The target is an Arm DNA-binding domain-containing protein from Alistipes, possibly a single domain of it. The site comprises its N-terminal strand, a neighboring helix and a short loop.

Target sequence: MKRTTFSLLFYIRRNKLNKSGEAPVFMRITINGERADASVKRSIVPRLWNTTKGKAVENSKIGKDLNLYLDAISANLLRLQRDMELDGVVVSAHAILDRYLCKNHPERHTIIIQGA

Starting nanobody: EVQLVESGGGLVQPGGSLRLSCAASGVTFSNYEIGWFRQAPGKGREFVATHTSSGGGGRTNYADSVKGRFTISRDNAGNSVYLQMNSLRAEDTAVYYCLFDSLDRGPIIRGEIYWGQGTQVTVSS

The predicted pose of the binder on its target:
């Protein structure tokens, strides 16, 4: 039996408020002690963020919608990890993040073996 | 501790049937995917079938090459998933692996993927 795991944390950067007073939301992927961080391309006012739970408070539509978006990211990352294992690709935090970012930036060219 | 045990493989003639079982322990069957992948000699692993159990009910998905011949099912009371393989062909010869993946959505989200050791299926006349 083979077992692979990742850990994922969502957090906000309170020192980077935009002009509307919102902090950007980031994710941290950890696999085998290696970390990689990226923006999730969303922001939220800090009073709507629950740091202890790593998600938005759900007493508003804004918080509920953000949490649905974050849930979709976590499911996407699990699927990407599975696909990398099926392709025989070494799974690391930076490798899974690179695949995630390429999927969300269609104008960027990926260095993937074509026809593989 | 999570454990996956595959069984039901063997030698069968073309047109025959086999039923694979994957017994899982140490898991609860909620909000995760369970399925079958296979690996023929000299090839990579390929998708065969999955059963997803998440909010809104279970869904199945099959590779085009097995649709209509293979059926994935799940024991609701137990921690087992099954693959019924009918009308077997030589190209179905492979090691079949059970896969289990899950997300635990706490303050730190944990994604987990488990692979079984595999069970050999050989279709030969």
């Amino acid at each position: 039996m083979k077992r692979t795991t990742f850990s994922l944390l969502f957090y906000i950067r309170r020192n980077k408020l935009n002009k509307s007073g919102e902090a950007p939301v980031f994710m941290r992927i950890t696999i085998n002690g290696e970390r990689a961080d990226a923006s999730v391309k969303r922001s939220i006012v800090p009073r709507l963020w629950n740091t202890t739970k790593g998600k938005a408070v759900e007493n508003s539509k804004i918080g509920k919608d953000l949490n649905l978006y974050l849930d979709a990211i976590s499911a996407n990352l699990l699927r990407l990890q599975r696909d990398m294992e099926l392709d025989g690709v070494v799974v690391s935090a930076h490798a899974i993040l690179d695949r995630y970012l390429c999927k969300n930036h269609p104008e960027r060219h990926t260095i993937i073996i074509q026809g593989a | 501790e999570v454990q996956l045990v595959e069984s039901g493989g063997g030698l069968v003639q073309p047109g025959g049937s086999l039923r694979l079982s994957c017994a899982a322990s140490g898991v609860t069957f909620s909000n995760y995917e369970i399925g079958w992948f296979r690996q023929a000699p000299g090839k990579g692993r390929e998708f065969v079938a999955t059963h997803t159990s998440s909010g809104g009910g279970g869904r199945t998905n099959y590779a085009d090459s097995v649709k209509g011949r293979f059926t994935i099912s799940r024991d609701n009371a137990g921690n087992s998933v099954y693959l019924q393989m009918n009308s077997l062909r030589a190209e179905d010869t492979a090691v079949y692996y059970c896969l289990f993946d899950s997300l635990d959505r706490g303050p730190i989200i944990r994604g987990e993927i488990y692979w079984g050791q595999g069970t050999q299926v050989t279709v030969s006349s």

All structures and binding outcomes here were predicted computationally, not measured. Numbering is sequential along each chain and follows no antibody scheme.

In the starting nanobody, the first working design, CDR3 paired with the target strand: binder Ile109, Gly111, Ile113 and framework Trp115 made backbone hydrogen bonds to target Leu8, Phe6, Thr4 and Lys2, respectively. Substitutions below lie in the binder's CDR3 unless noted.

## Design 1: S102D + I108G

Ser102 grazed target Leu78, and Ile108 brushed target Ser7, Leu8 and Leu9. The predicted outcome of S102D + I108G for target engagement was a large loss. No reliable pose emerged. Glycine may have loosened the loop, or aspartate may have suited the nearby leucine poorly.

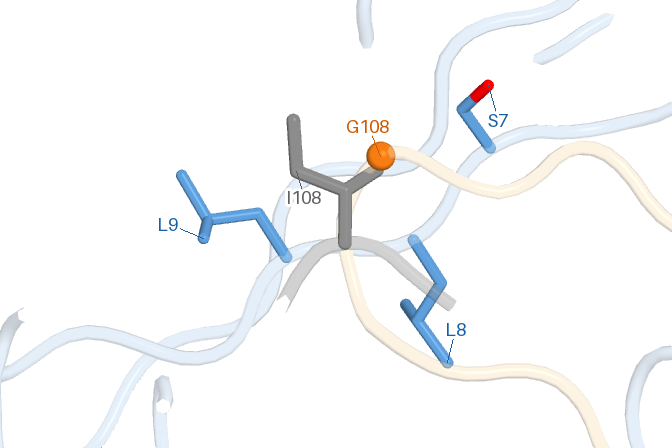
I108G laid onto the earlier pose, with the old side chain gray, the new residue orange, and target Ser7, Leu8 and Leu9 blue. Throughout, dashed lines are the polar contacts of just the one model drawn; the text goes by what most predictions agree on, which may be fewer bonds.

## Design 2: I108P + I109Q

Ile108 made only glancing contact, whereas Ile109 lay against target Leu8, Phe10 and Ser74. I108P + I109Q yielded a binder predicted to grip far less firmly than the working design. It could not be placed with confidence. Proline could have distorted the strand pairing, and glutamine brought a polar group to a largely hydrophobic patch.

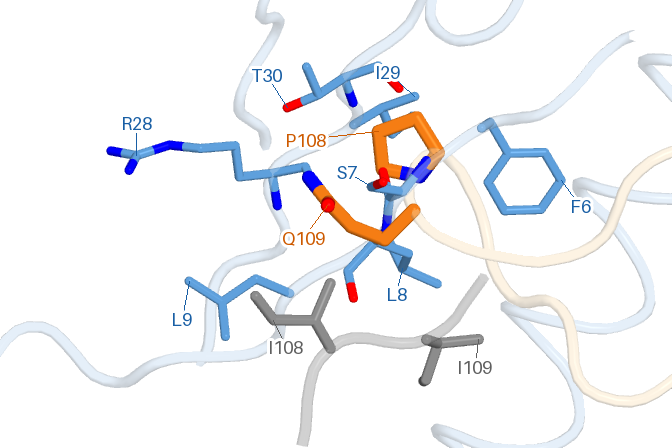
I108P + I109Q laid onto the earlier pose, near target Phe6 to Leu9 and Arg28 to Thr30.

## Design 3: P107R + G111L

Pro107 rested on target Lys53, and Gly111 offered only its backbone bond to target Phe6. The computed effect of P107R + G111L on binding was favorable, and this became the working design. Arg107 lay across target Leu9, Thr52 and Lys53 and hydrogen-bonded to the Thr51 backbone. Leu111 kept the strand pairing and added contact with target Phe6 and Leu78, plausibly filling space that glycine left empty. Either substitution could have outweighed the helix contacts lost elsewhere.

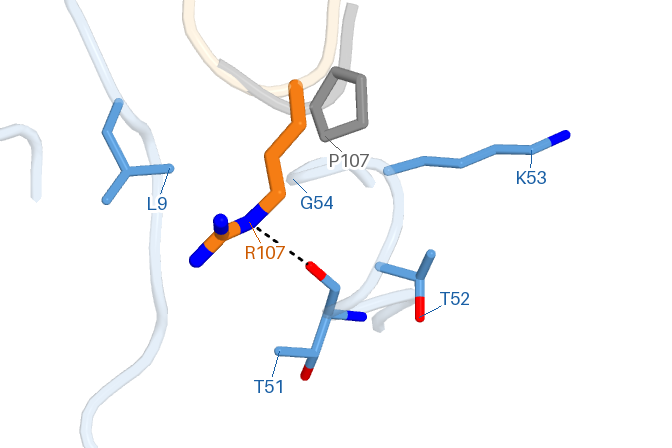
P107R with target Leu9 and Thr51 to Gly54.

## Design 4: E33K + I113P

Glu33, in CDR1, now only skimmed target Arg82, while Ile113 paired with target Thr4 and touched Glu85. The modelled outcome of E33K + I113P was a large loss, with no dependable pose. Proline lacks the amide hydrogen used in strand pairing, and lysine near target Arg82 may have been repelled.

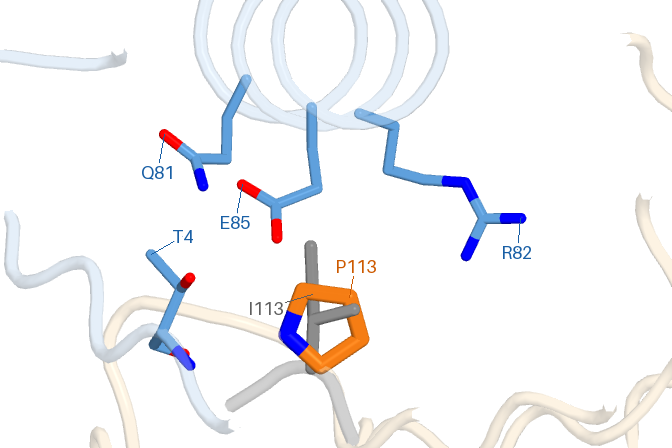
I113P laid onto the earlier pose, with target Thr4, Gln81, Arg82 and Glu85.

## Design 5: R107K + I113V

Arg107 spanned target Leu9 and the loop, and Ile113 contacted target Thr4 and Glu85. With R107K + I113V, the expected grip was much weaker than the working design's. Lys107 reproduced arginine's contacts. Val113 kept its backbone bond but no longer reached target Glu85, and binder Glu112 came off target Thr5. The shorter valine is a suspect, though such modest changes hardly explain so large a drop.

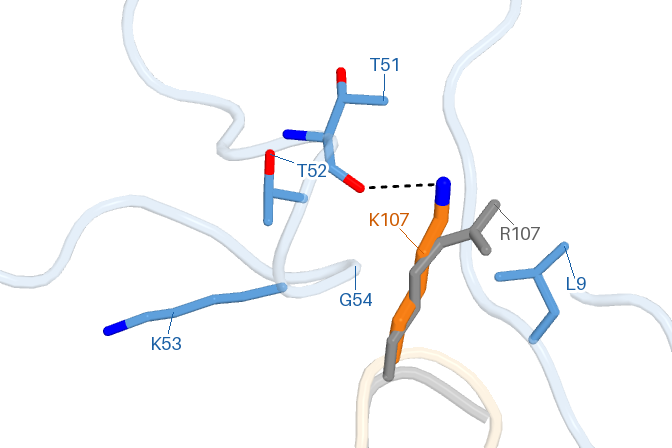
R107K with target Leu9 and Thr51 to Gly54.

## Design 6: L103F + R105W

Leu103 sat against target Leu78, and Arg105 lightly touched target Ser74 and Leu78. The predicted effect of L103F + R105W was strongly unfavorable. The pose was uncertain; the rings may have crowded the helix, or arginine's charge may have mattered.

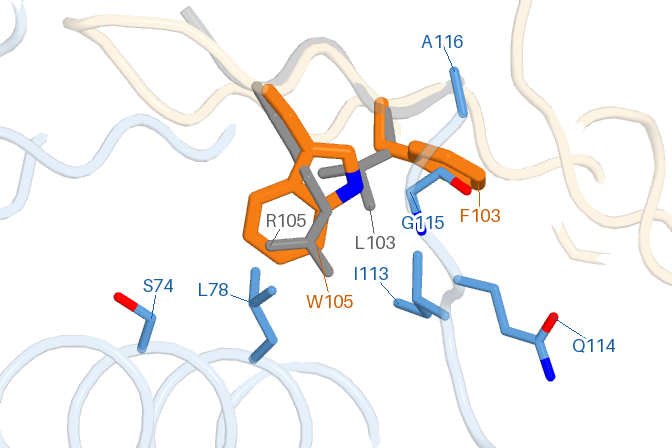
L103F + R105W with target Ser74, Leu78 and the target's C-terminal residues.

## Design 7: R107K + I108L

Arg107 held target Leu9 and the loop, while Ile108 skirted the target strand. For computed engagement, R107K + I108L was a large loss. No convincing complex formed. Since lysine had preserved the contacts in design 5, losing the strand-favoring branched isoleucine may have contributed, but the two effects were not separated.

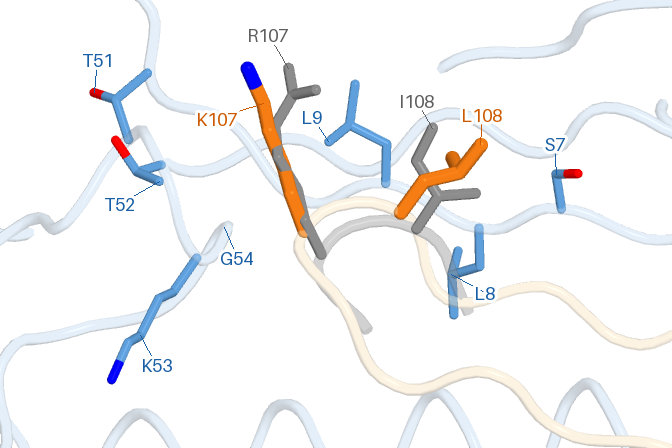
R107K + I108L with target Ser7 to Leu9 and Thr51 to Gly54.

## Design 8: I109S

Ile109 met target Leu8 through both backbone and side chain. I109S gave a binder predicted to hold far less firmly, and its placement was unreliable. Serine can make the same backbone bond, so this single substitution suggests that the hydrophobic side chain helped anchor the pairing.

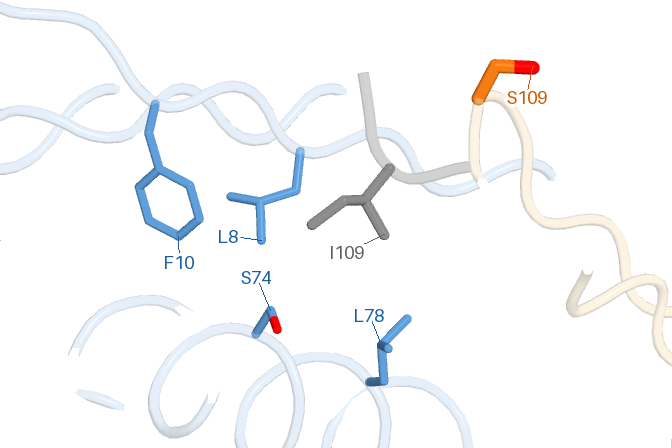
I109S laid onto the earlier pose, with target Leu8, Phe10, Ser74 and Leu78.

## Design 9: R107V + L111Y

Arg107 lay along the target loop, and Leu111 nestled against target Phe6 and Leu78. The modelled effect of R107V + L111Y was strongly unfavorable. No pose was trustworthy. Valine cannot make arginine's side-chain hydrogen bond, and a rigid tyrosine may have fitted poorly between strand and helix.

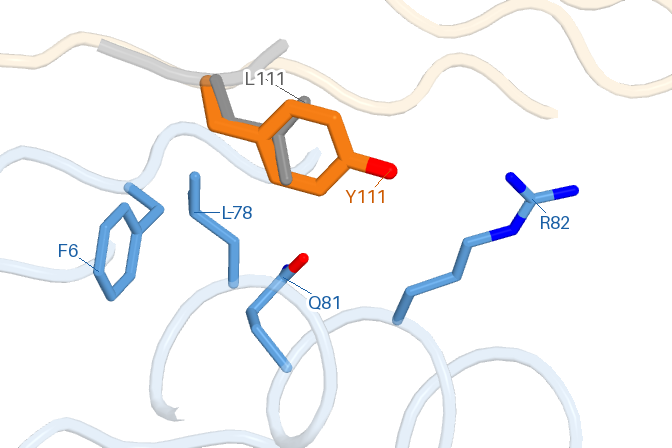
L111Y with target Phe6, Leu78, Gln81 and Arg82.

## Design 10: D101T + R105G

Asp101 formed a salt bridge with target Arg82, and Arg105 grazed the helix. The predicted outcome of D101T + R105G was a large loss, leaving the binding mode unresolved. Removing the charge pair or making the loop more flexible could each have been responsible.

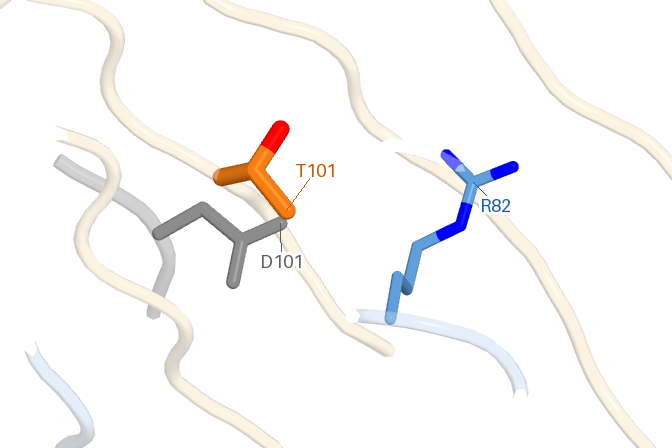
D101T with target Arg82.

## Design 11: L111R + I113R

Besides their backbone bonds, Leu111 touched target Phe6 and Leu78, and Ile113 touched target Glu85. L111R + I113R yielded a binder expected to grip more firmly, and both substitutions were carried forward.

The arginines kept those contacts and added polar ones. Arg111 hydrogen-bonded to target Gln81 and the Leu78 backbone, while Arg113 formed a salt bridge with target Glu85. Arginine probably suited these positions because its aliphatic stem can pack while its tip reaches polar partners on the helix. Elsewhere, binder Ile108 settled onto target Leu9 and binder Tyr114 hydrogen-bonded to target Arg3, although binder Asp101 lost its salt bridge.

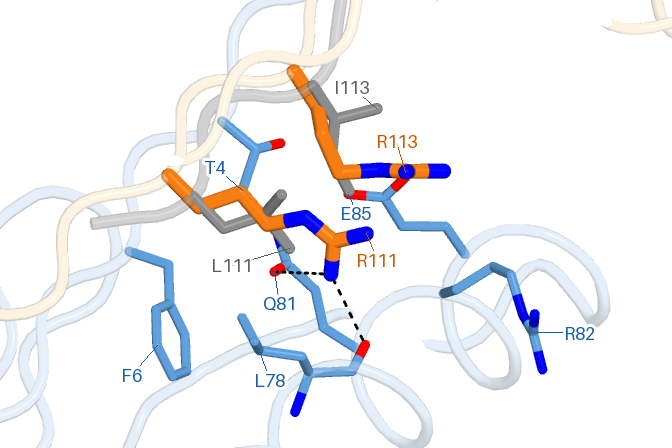
L111R + I113R with target Thr4, Phe6, Leu78, Gln81, Arg82 and Glu85.

## Design 12: R111Y + R113I

Arg111 and Arg113 linked the target strand to target Leu78, Gln81 and Glu85. The computed effect of R111Y + R113I was strongly unfavorable. Strand pairing survived, and Tyr111 leaned on target Phe6, Leu78 and Gln81, but the arginines' polar bonds vanished. Binder framework Arg45 also left target Leu86. Packing and a restored salt bridge from binder Asp101 apparently could not compensate.

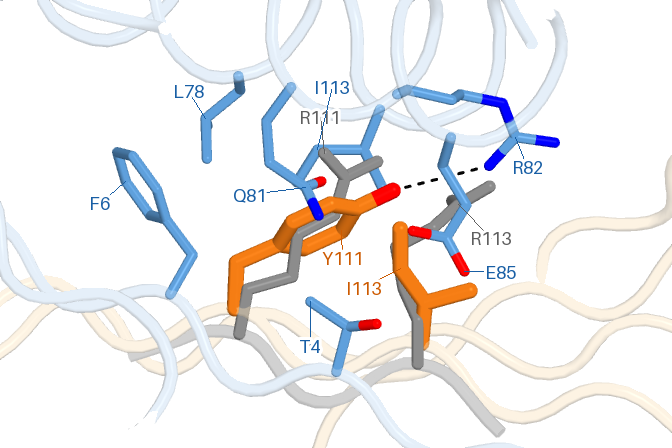
R111Y + R113I with target Thr4, Phe6, Leu78, Gln81, Arg82 and Glu85.

## Design 13: R107V

Arg107 still covered target Leu9, Thr52 and Lys53, now without its hydrogen bond. The predicted outcome of R107V was essentially no change, and the working design kept arginine. Valine retained contact with target Thr52 and Lys53, suggesting that modest packing sufficed here and that tyrosine was the likelier problem in design 9.

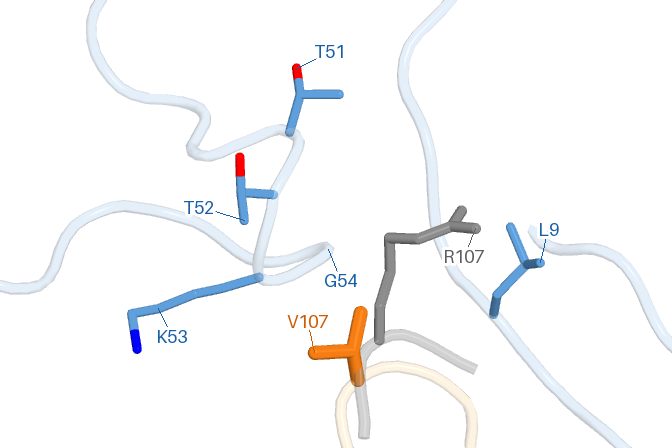
R107V with target Leu9 and Thr51 to Gly54.

## Design 14: R105N

Arg105 made only slight contact with target Ser74 and Leu78. R105N produced a binder modelled to grip far less firmly than the working design. Asparagine found no lasting partner on the target. The contacts do not explain so large a loss; longer-range electrostatics or loop shape might.

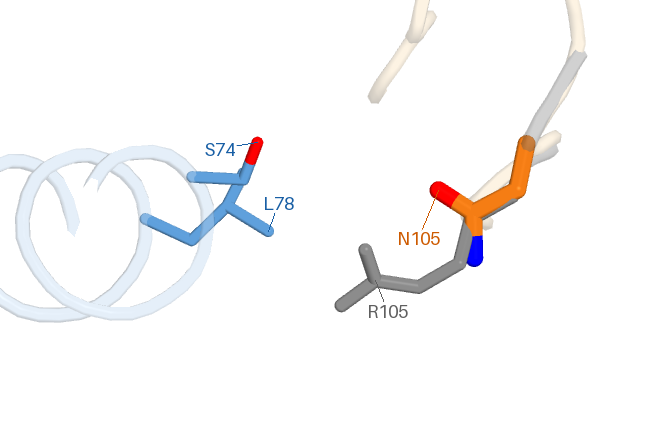
R105N with target Ser74 and Leu78.

## Design 15: R107D + R111W

Arg107 rested on target Leu9 and the loop, and Arg111 engaged target Phe6, Leu78 and Gln81. The expected effect of R107D + R111W was strongly unfavorable, and no credible pose remained. Tryptophan was probably too bulky and could not reproduce arginine's hydrogen bonds, though aspartate may also have contributed.

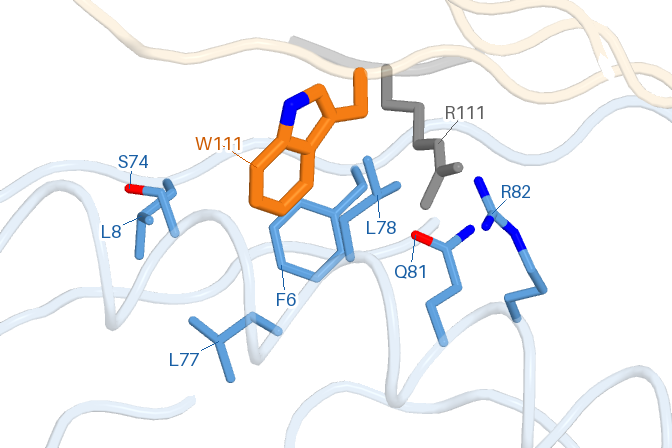
R111W with target Phe6, Leu8 and helix residues including Leu78 and Gln81.

## Design 16: Y114A

Tyr114 lay against target Met1 and Arg3, hydrogen-bonding to the latter. The predicted outcome of Y114A was an improvement, and it joined the working design. Alanine kept only its packing against target Arg3, but binder framework Glu1 and Leu4 now met target Arg3 and Met1, respectively. Binder Arg113 gained contact with target Gln81, while binder Arg45 left target Leu86. Removing the ring may have let the target's N-terminus settle closer to the framework.

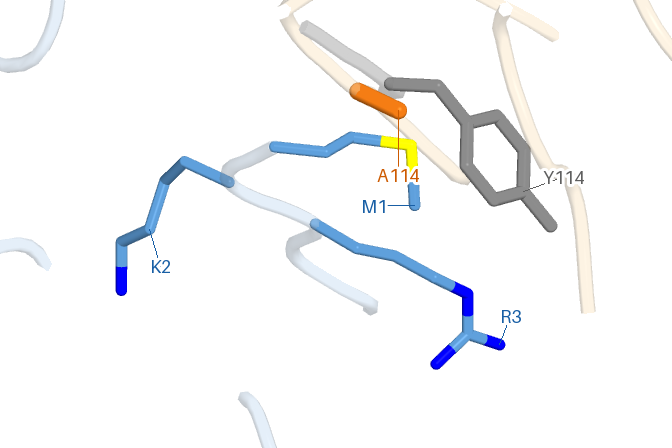
Y114A with target Met1, Lys2 and Arg3.

## Design 17: I108Y

Ile108 rested on target Leu9. I108Y yielded a binder predicted to grip about as firmly as the working design, so isoleucine stayed. Tyrosine made the same contact, and binder Arg107 regained its bond to the target Thr51 backbone. The position seemed to have room for a ring without profiting from one.

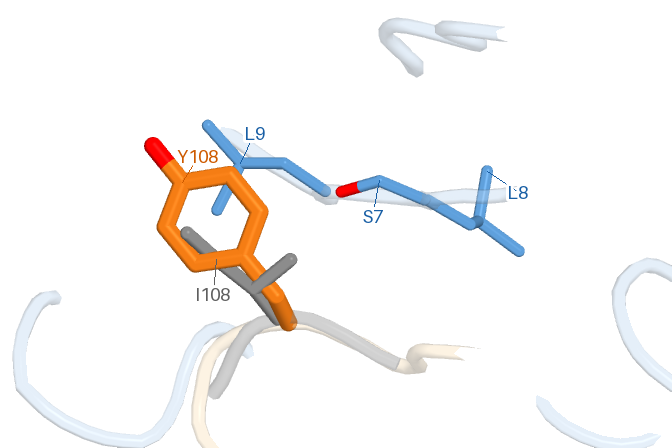
I108Y with target Ser7, Leu8 and Leu9.

## The resulting design

The best overall was design 16, carrying P107R + G111R + I113R + Y114A and predicted to bind far better than the starting nanobody.

Final sequence: EVQLVESGGGLVQPGGSLRLSCAASGVTFSNYEIGWFRQAPGKGREFVATHTSSGGGGRTNYADSVKGRFTISRDNAGNSVYLQMNSLRAEDTAVYYCLFDSLDRGRIIRRERAWGQGTQVTVSS

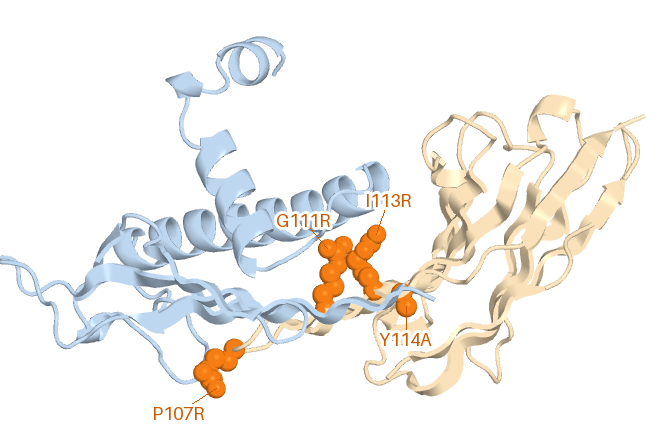
The whole final complex, with the target pale blue, the binder pale orange and side chains that differ from the start as orange spheres.

The predictions favor a binder that pairs with the target's N-terminal strand through the backbones of positions 109, 111, 113 and 115. They favor a hydrophobic isoleucine at 109 against target Leu8, and arginines at 111 and 113, tested only together, reaching target Leu78, Gln81 and Glu85. Binder Trp115, Phe37 and Leu103 add helix contacts, though none was varied alone. A small residue is preferred at 114, and Arg105 is worth keeping despite its sparse contacts. Position 107 accepts arginine or valine, and 108 isoleucine or tyrosine.

The predictions argue against polar replacements at 109 and, on the less direct evidence of paired substitutions, against aromatic rings at 111 and introducing proline or glycine in or beside the paired strand.